# A helical minibinder against an archaeal ribonuclease P protein

The starting design was a 94-residue minibinder that laid its second and third helices across the strands of its target, ribonuclease P protein component 1 from a Candidatus Woesearchaeota archaeon.

Target sequence: MVKKIVFPHELIGEKIEIIRSKNNSNVGIKGKVIDETKMTLKIKWGEKVKTLLKNNITFKIVRNEQIIIGQEIMKRPEERIKGK

Starting design: SHFINLAINIFMAMKRRMQKIIRRFNKAPLKDKDRVLRELIRLYNPAALFLDSVGEAIKHGSKEEKRVERELRASHKRIVKEITALIQILAKLQ

Predicted starting complex, target first:
């Protein structure tokens, strides 16, 4: 079965935990998504903000424990959510 | 109740499938581990959503129904820890 829609909801506002990253220093960061583009997520934790490439990360959504492979959500937010 | 017994059966079937895939990950050569891990995550995410649906369906349910839901979520949490460990193991091997 081809999975066309991965997490068809707004990511802005979700707390996430980085489980895997090409930049190992990002693993374990727990932050709130404050912006999303086709290719990136911007997360904030404490006073820190970092923009991460979706293609480089796997993360968990803290609220419901879903695991998201960033490569699978390489769409603009509007396009991804419309699949609802 | 008939509903909660059905929910147990559905979740346990998903759990058994995930456990089989975890065993395949452990046995798989490195070149195949990423593919097997993605297969595991694709099954894991529907199981997470299923438990959310169960919780919503029984939010006004009996003490027994709520107790069973807590047990299912505890079982699911152990699976989450196992999958997270596999993801991190694969990251170190690459």
């Amino acid at each position: 079965m081809v999975k066309k829609i991965v997490f068809p909801h707004e990511l802005i506002g979700e707390k996430i935990e980085i489980i895997r990253s090409k930049n190992n220093s990002n693993v374990g960061i727990k932050g709130k998504v404050i912006d999303e583009t086709k290719m990136t997520l911007k997360i904030k934790w404490g006073e820190k903000v970092k923009t991460l490439l979706k293609n480089n990360i796997t993360f968990k959504i803290v609220r419901n424990e879903q695991i998201i492979i960033g490569q699978e959500i390489m769409k603009r937010p509007e396009e991804r959510i419309k699949g609802k | 109740s008939h509903f909660i017994n059905l929910a147990i059966n559905i979740f346990m079937a998903m759990k058994r499938r995930m456990q089989k895939i975890i065993r395949r990950f452990n046995k798989a050569p490195l070149k195949d581990k990423d593919r097997v891990l993605r297969e595991l995550i694709r099954l894991y995410n529907p199981a997470a959503l299923f438990l959310d649906s169960v919780g919503e369906a029984i939010k006004h349910g009996s003490k027994e129904e709520k107790r069973v839901e807590r047990e299912l979520r505890a079982s699911h949490k152990r699976i989450v820890k196992e999958i997270t460990a596999l993801i991190q193991i694969l990251a170190k091997l690459q």

Every structure and binding outcome described here was computed, and none was measured.

From the binder's second helix, Arg38 and Ile41 rested on target Ile69, and Arg42 formed a salt bridge with target Glu72. Binder Ile41, Tyr44 and Leu49 covered the target strand from Glu65 to Ile67, while Tyr44 and Asn45 hydrogen-bonded to its backbone. From the third helix, Ile83, Thr84, Ile87 and Ala91 spread over target Ile67, Ile19 and Arg20, and the terminal Gln94 hydrogen-bonded to Arg20.

Each trial edited the binder and was compared with the current lead, initially the starting design.

## Trial 1: glutamine 88 to aspartate

Changing glutamine 88 to aspartate, in the third helix, weakened predicted binding. The glutamine had only grazed target Ile19 and Val27, and the variant could not be placed reliably. A charge beside these nonpolar side chains may have been costly to bury.

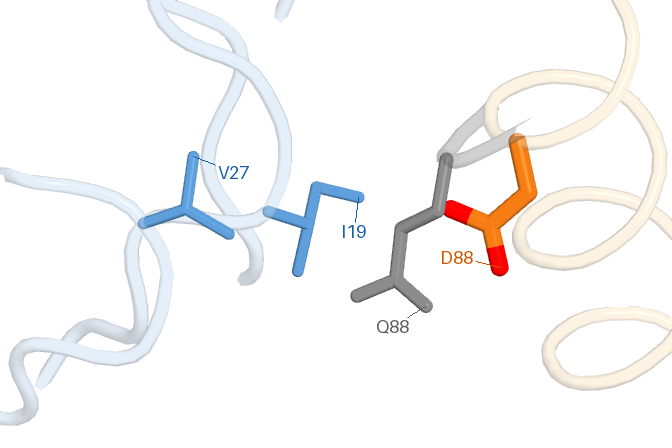
Glutamine 88 to aspartate near target Ile19 and Val27, with the old side chain gray, the new one orange and target residues blue. Dashes in these pictures mark polar contacts in a single prediction; the text follows the consensus of the predictions, so the two can differ.

## Trial 2: valine 80 to phenylalanine

With valine 80 changed to phenylalanine, also in the third helix, predicted binding was about the same. Valine had scarcely reached target Lys60 and Glu65, whereas the ring lay against Ile19, Lys60 and Ile67. The binder shifted, however, losing the packing of its Tyr44 on target Glu65 and Leu49 on Gln66, along with the hydrogen bond from Gln94 to Arg20. Gains and losses apparently canceled.

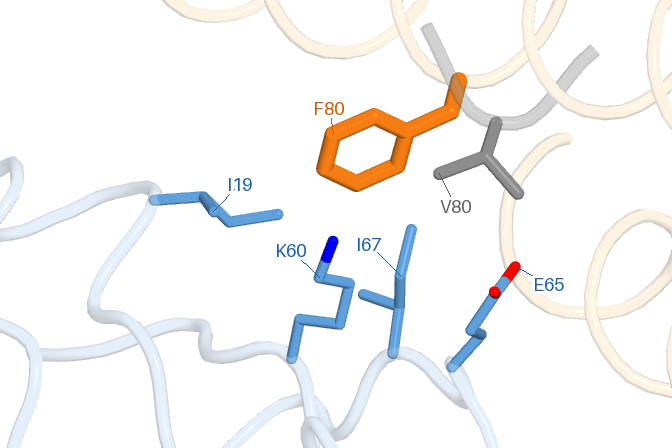
Valine 80 to phenylalanine, with target Ile19, Lys60, Glu65 and Ile67.

## Trial 3: valine 80 to threonine

The edit of valine 80 to threonine left predicted binding essentially unchanged. Threonine has nearly the shape of valine, and its hydroxyl added a hydrogen bond to target Glu65. Such a bond replaces bonds to water, which may explain the lack of benefit.

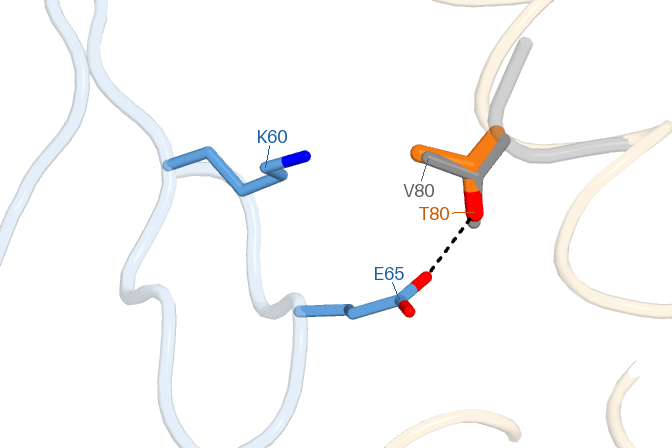
Valine 80 to threonine beside target Lys60 and Glu65.

## Trial 4: threonine 84 to serine, isoleucine 87 to glutamine, alanine 91 to serine

A variant combining threonine 84 to serine, isoleucine 87 to glutamine and alanine 91 to serine was predicted to bind worse. The original residues had lined the third helix where it met target Ile19, Arg20 and Ile67, and no dependable arrangement emerged without them. A more polar face probably suited this patch poorly, though no single edit could be blamed.

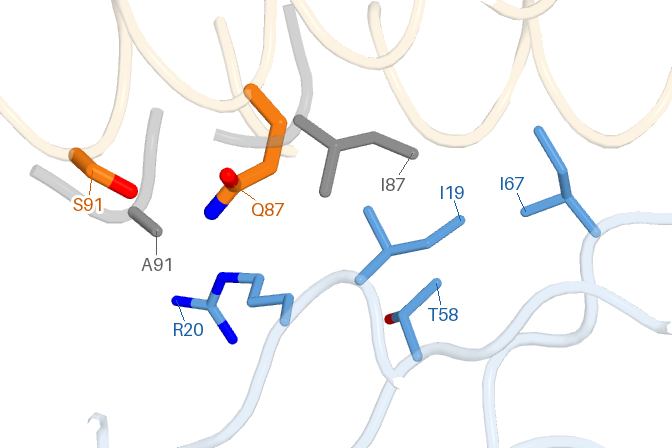
Isoleucine 87 to glutamine and alanine 91 to serine, laid onto the earlier design's pose, with target Ile19, Arg20, Thr58 and Ile67.

## Trial 5: valine 80 to isoleucine

Predicted binding was weaker after changing valine 80 to isoleucine. Valine's light touch on target Lys60 and Glu65 gave way to an uncertain placement of the binder. The contacts did not explain this, and size alone could not, since the larger phenylalanine had been tolerated.

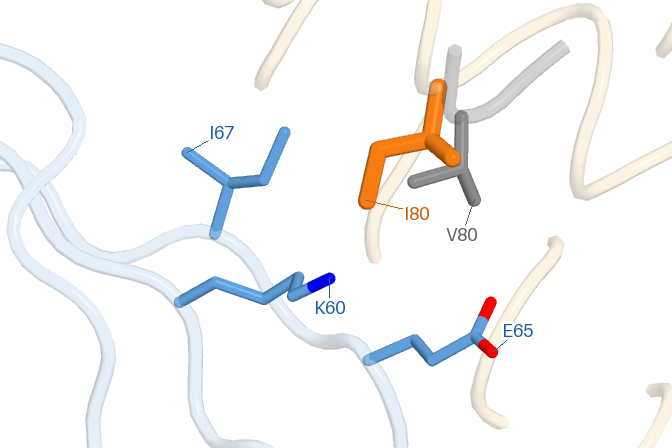
Valine 80 to isoleucine, with target Lys60, Glu65 and Ile67.

## Trial 6: arginine 38 to alanine

Trimming arginine 38 to alanine, in the second helix, gave a design predicted to bind worse. Arginine had lain against target Ile69, and the variant found no well-defined position. The long stem of arginine can cover a hydrophobic neighbor, a job for which alanine was probably too short.

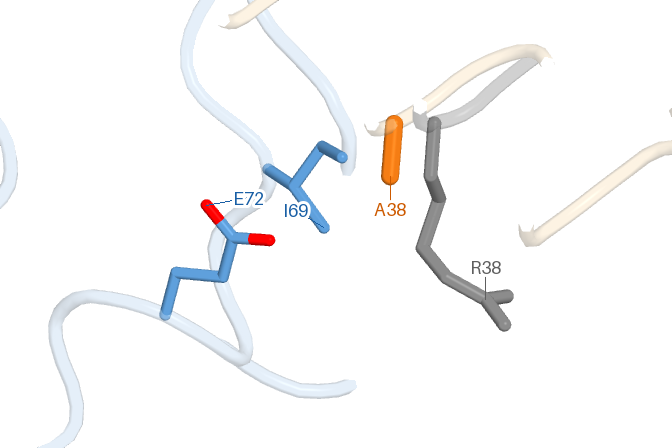
Arginine 38 to alanine near target Ile69 and Glu72.

## Trial 7: arginine 38 to isoleucine, isoleucine 41 to valine, glutamine 88 to leucine

Together, arginine 38 to isoleucine, isoleucine 41 to valine and glutamine 88 to leucine weakened predicted binding. The first two shortened side chains that had covered target Ile69 and, for Ile41, Ile67 as well. The third removed a polar group near target Ile19. The resulting complex was too uncertain to read, so lost reach was only one possible cause.

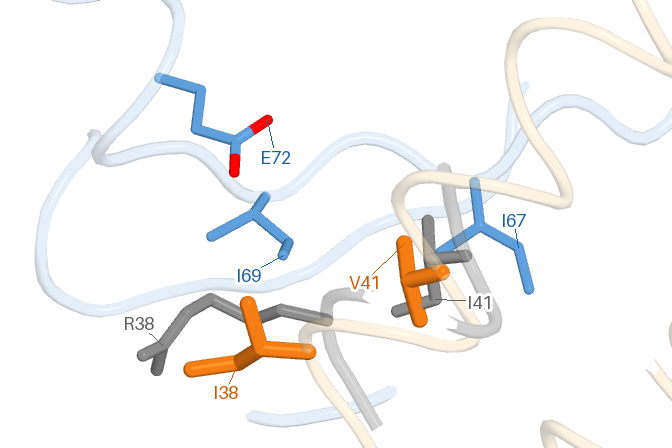
Isoleucine 41 to valine and arginine 38 to isoleucine, with target Ile67, Ile69 and Glu72.

## Trial 8: threonine 84 to isoleucine

Changing threonine 84 to isoleucine strengthened predicted binding, and the variant became the current lead. Both side chains sat against target Ile19. Isoleucine keeps threonine's branching but is larger and lacks the hydroxyl, so it probably made a better hydrophobic match with the same partner.

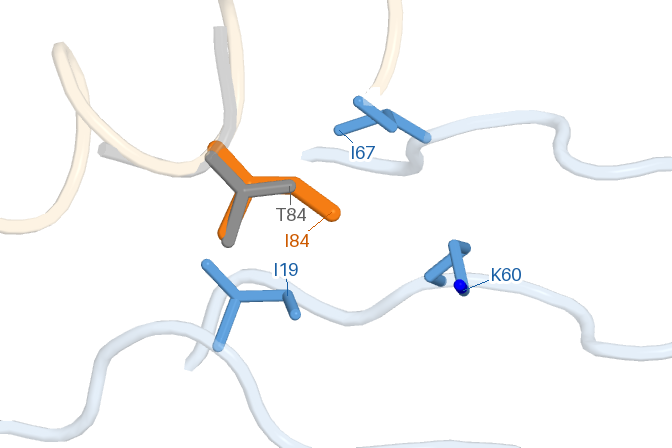
Threonine 84 to isoleucine, with target Ile19, Lys60 and Ile67.

## Trial 9: isoleucine 84 to tryptophan

Predicted binding was far weaker when the same position went from isoleucine 84 to tryptophan. Isoleucine had nestled against target Ile19, but with tryptophan the binder had no convincing placement. The rigid double ring was probably too large for the space.

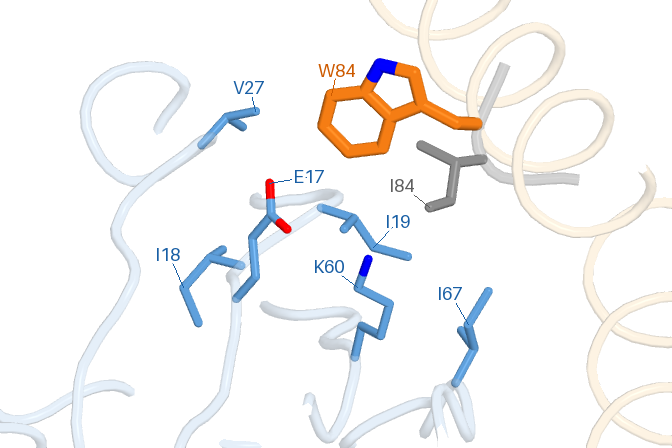
Isoleucine 84 to tryptophan among target Glu17, Ile18, Ile19, Val27, Lys60 and Ile67.

## Trial 10: isoleucine 87 to phenylalanine

The variant with isoleucine 87 changed to phenylalanine was predicted to bind worse. Isoleucine had spanned target Ile19, Arg20 and Ile67, and its replacement left the docking in doubt. Both residues are hydrophobic, which suggested that shape mattered and a flat ring fitted poorly.

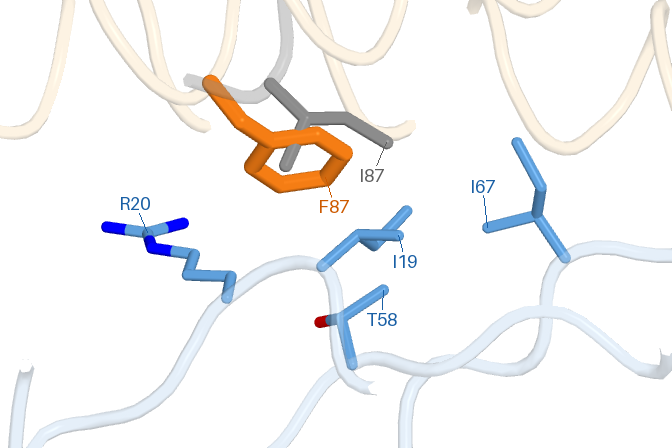
Isoleucine 87 to phenylalanine, with target Ile19, Arg20, Thr58 and Ile67.

## Trial 11: phenylalanine 11 to tyrosine

In the first helix, phenylalanine 11 to tyrosine gave stronger predicted binding and was carried forward alongside Ile84. Neither ring made lasting contact with the target. Elsewhere, binder Ala48 met target Glu65, Leu49 met Asn64, and Gln88 hydrogen-bonded to the backbone of Ile19, while binder Ile83 left target Ile67. The added hydroxyl may have adjusted how the helices sat, but any such effect was indirect.

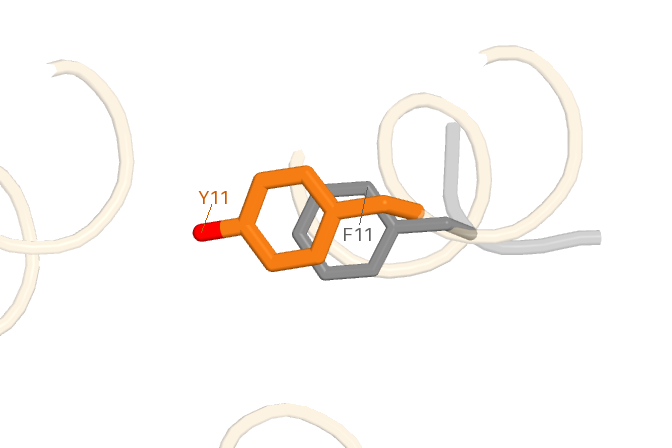
Phenylalanine 11 to tyrosine, with no target residue close enough to be drawn.

## Trial 12: valine 80 to serine

Changing valine 80 to serine made no appreciable difference to predicted binding, and the current lead stood. Valine by now had no persistent target contact, whereas serine hydrogen-bonded to target Glu65. Binder Asp52 gained a salt bridge with target Arg63, and binder Tyr44 lay against Gln66. Against this, binder Arg42 lost its bridge to target Glu72 and approached the like-charged Lys4, while the recent contacts of binder Ala48 and Leu49 disappeared. The exchange seemed to be an even one.

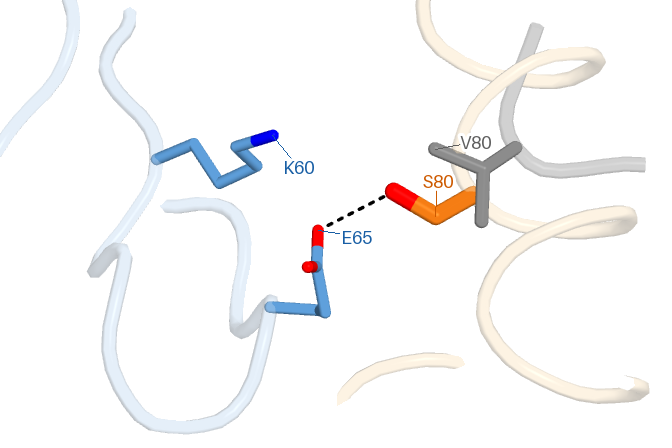
Valine 80 to serine beside target Lys60 and Glu65.

## Trial 13: asparagine 45 to leucine, isoleucine 84 to aspartate, glutamine 94 to tryptophan

The combination of asparagine 45 to leucine, isoleucine 84 to aspartate and glutamine 94 to tryptophan was predicted to bind far worse. No trustworthy complex emerged. Asparagine had touched target Gln66 and hydrogen-bonded to the backbone of Ile67, a bond that leucine's side chain cannot make. Aspartate put a charge where isoleucine had met target Ile19, while binder Gln94 had already lost its steady contact. Either of the first two edits was a plausible cause, but neither was isolated.

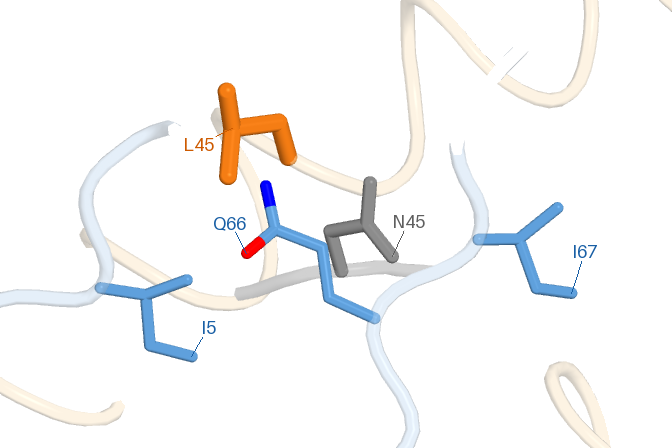
Asparagine 45 to leucine, with target Ile5, Gln66 and Ile67.

## Trial 14: proline 46 to lysine

Proline 46 to lysine, in the second helix, weakened predicted binding. Neither residue held on to the target, but removing a proline can change a helix's path, and the binder shifted. Binder Asp34 paired with target Arg20, Lys77 reached Glu65, and Ile83 returned to Ile67. Binder Arg38 lost a salt bridge it had acquired with target Glu72, and binder Ala48 and Leu49 left Glu65 and Asn64. In this setting, the losses apparently counted for more.

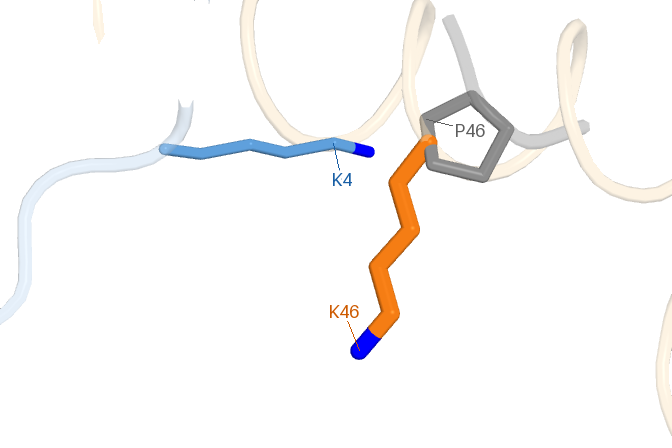
Proline 46 to lysine, with target Lys4.

## Trial 15: tyrosine 44 to alanine, proline 46 to lysine, valine 80 to serine

With tyrosine 44 to alanine, proline 46 to lysine and valine 80 to serine made together, predicted binding was far stronger. All three edits entered the current lead.

Tyrosine had rested on target Glu65 and Ile67 and hydrogen-bonded to the Glu65 backbone. Alanine made no stable contact, nor did binder Lys46, but binder Ser80 and Lys77 now lay against Glu65. Binder Asp52 formed a salt bridge with target Arg63 and a hydrogen bond with Asn64. Lost were the links from binder Arg38 to target Gln71, Arg42 to Glu72, and Ala48 to Glu65.

Alone, the serine had been neutral and the lysine unfavorable. Removing the bulky tyrosine may have let the altered helices settle around the target strand, but that edit was never tried separately, so the gain belonged to the combination.

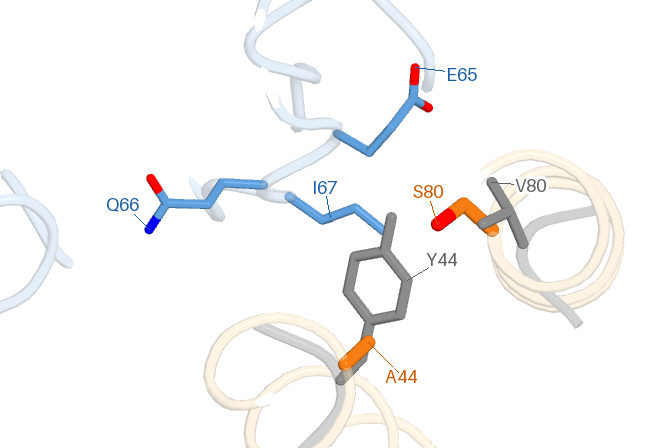
Tyrosine 44 to alanine and valine 80 to serine, with target Glu65, Gln66 and Ile67.

## Trial 16: asparagine 5 to leucine

Predicted binding held about level with asparagine 5 changed to leucine, and the edit was not kept. This first-helix position stayed clear of the target with either side chain, consistent with the lack of effect.

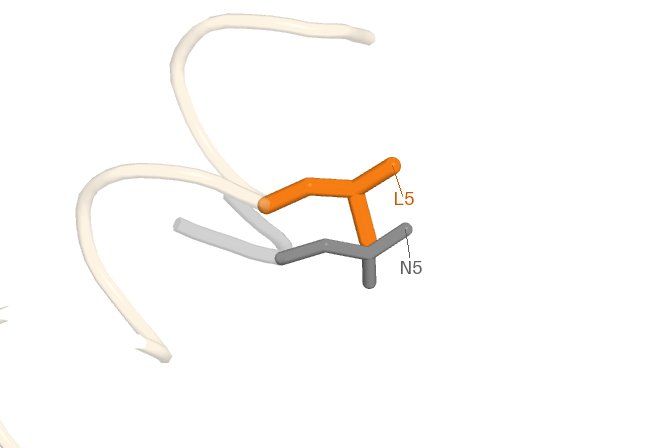
Asparagine 5 to leucine, with no target residue close enough to be drawn.

## Trial 17: arginine 38 to tyrosine

The variant with arginine 38 changed to tyrosine was predicted to bind about as well as the current lead, which stayed in place. Arginine had covered target Ile69 and formed a salt bridge with Glu72. Tyrosine lay against both and hydrogen-bonded to Glu72. Set beside the alanine result, this suggested that reach and a polar tip mattered more than charge.

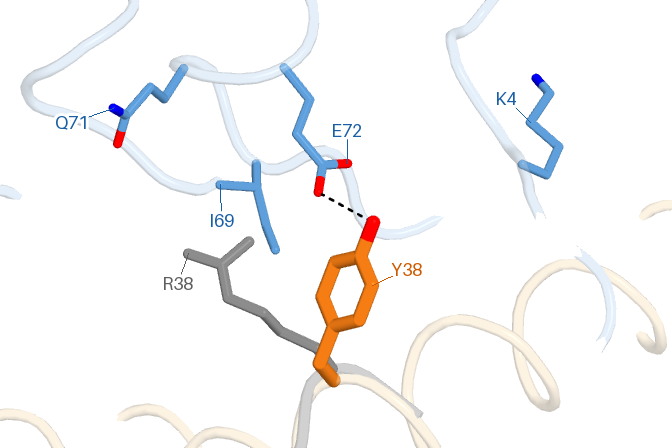
Arginine 38 to tyrosine, with target Lys4, Ile69, Gln71 and Glu72.

## The final design

The best design was that of trial 15, predicted to bind far better than the start, with a confidently modelled interface. It carried phenylalanine 11 to tyrosine, tyrosine 44 to alanine, proline 46 to lysine, valine 80 to serine and threonine 84 to isoleucine.

Final design: SHFINLAINIYMAMKRRMQKIIRRFNKAPLKDKDRVLRELIRLANKAALFLDSVGEAIKHGSKEEKRVERELRASHKRISKEIIALIQILAKLQ

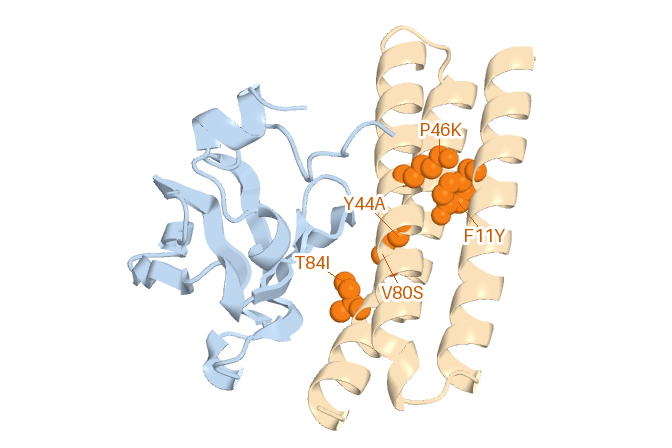
The final complex, with the target pale blue, the binder pale orange and the side chains that differ from the start as orange spheres.

## What this target wants from a binder

The predictions favored aliphatic cover for target Ile19 and Ile67, supplied by isoleucines at binder positions 41, 83, 84 and 87, with Ala91 against target Arg20. Binder position 38 suited a long, polar-tipped side chain, arginine or tyrosine, spanning target Ile69 and Glu72.

Around this core, the favored design used binder Asn45 and Gln88 to hydrogen-bond to the target backbone at Ile67 and Ile19, and Asp52 to engage target Arg63 and Asn64. Binder Leu49 rested on target Gln66, and binder Lys77 and Ser80 on Glu65. Ser80 and Lys46 were part of a gain only in combination with Ala44, while Tyr11 helped from outside the interface.

The predictions disfavored tryptophan at binder position 84, phenylalanine at 87, aspartate at 88, alanine at 38 and isoleucine at 80, as well as combined edits that made the third helix's contact face more polar. They favored side chains fitted in size and shape to the target's hydrophobic strands, and an added contact did not by itself make a design better.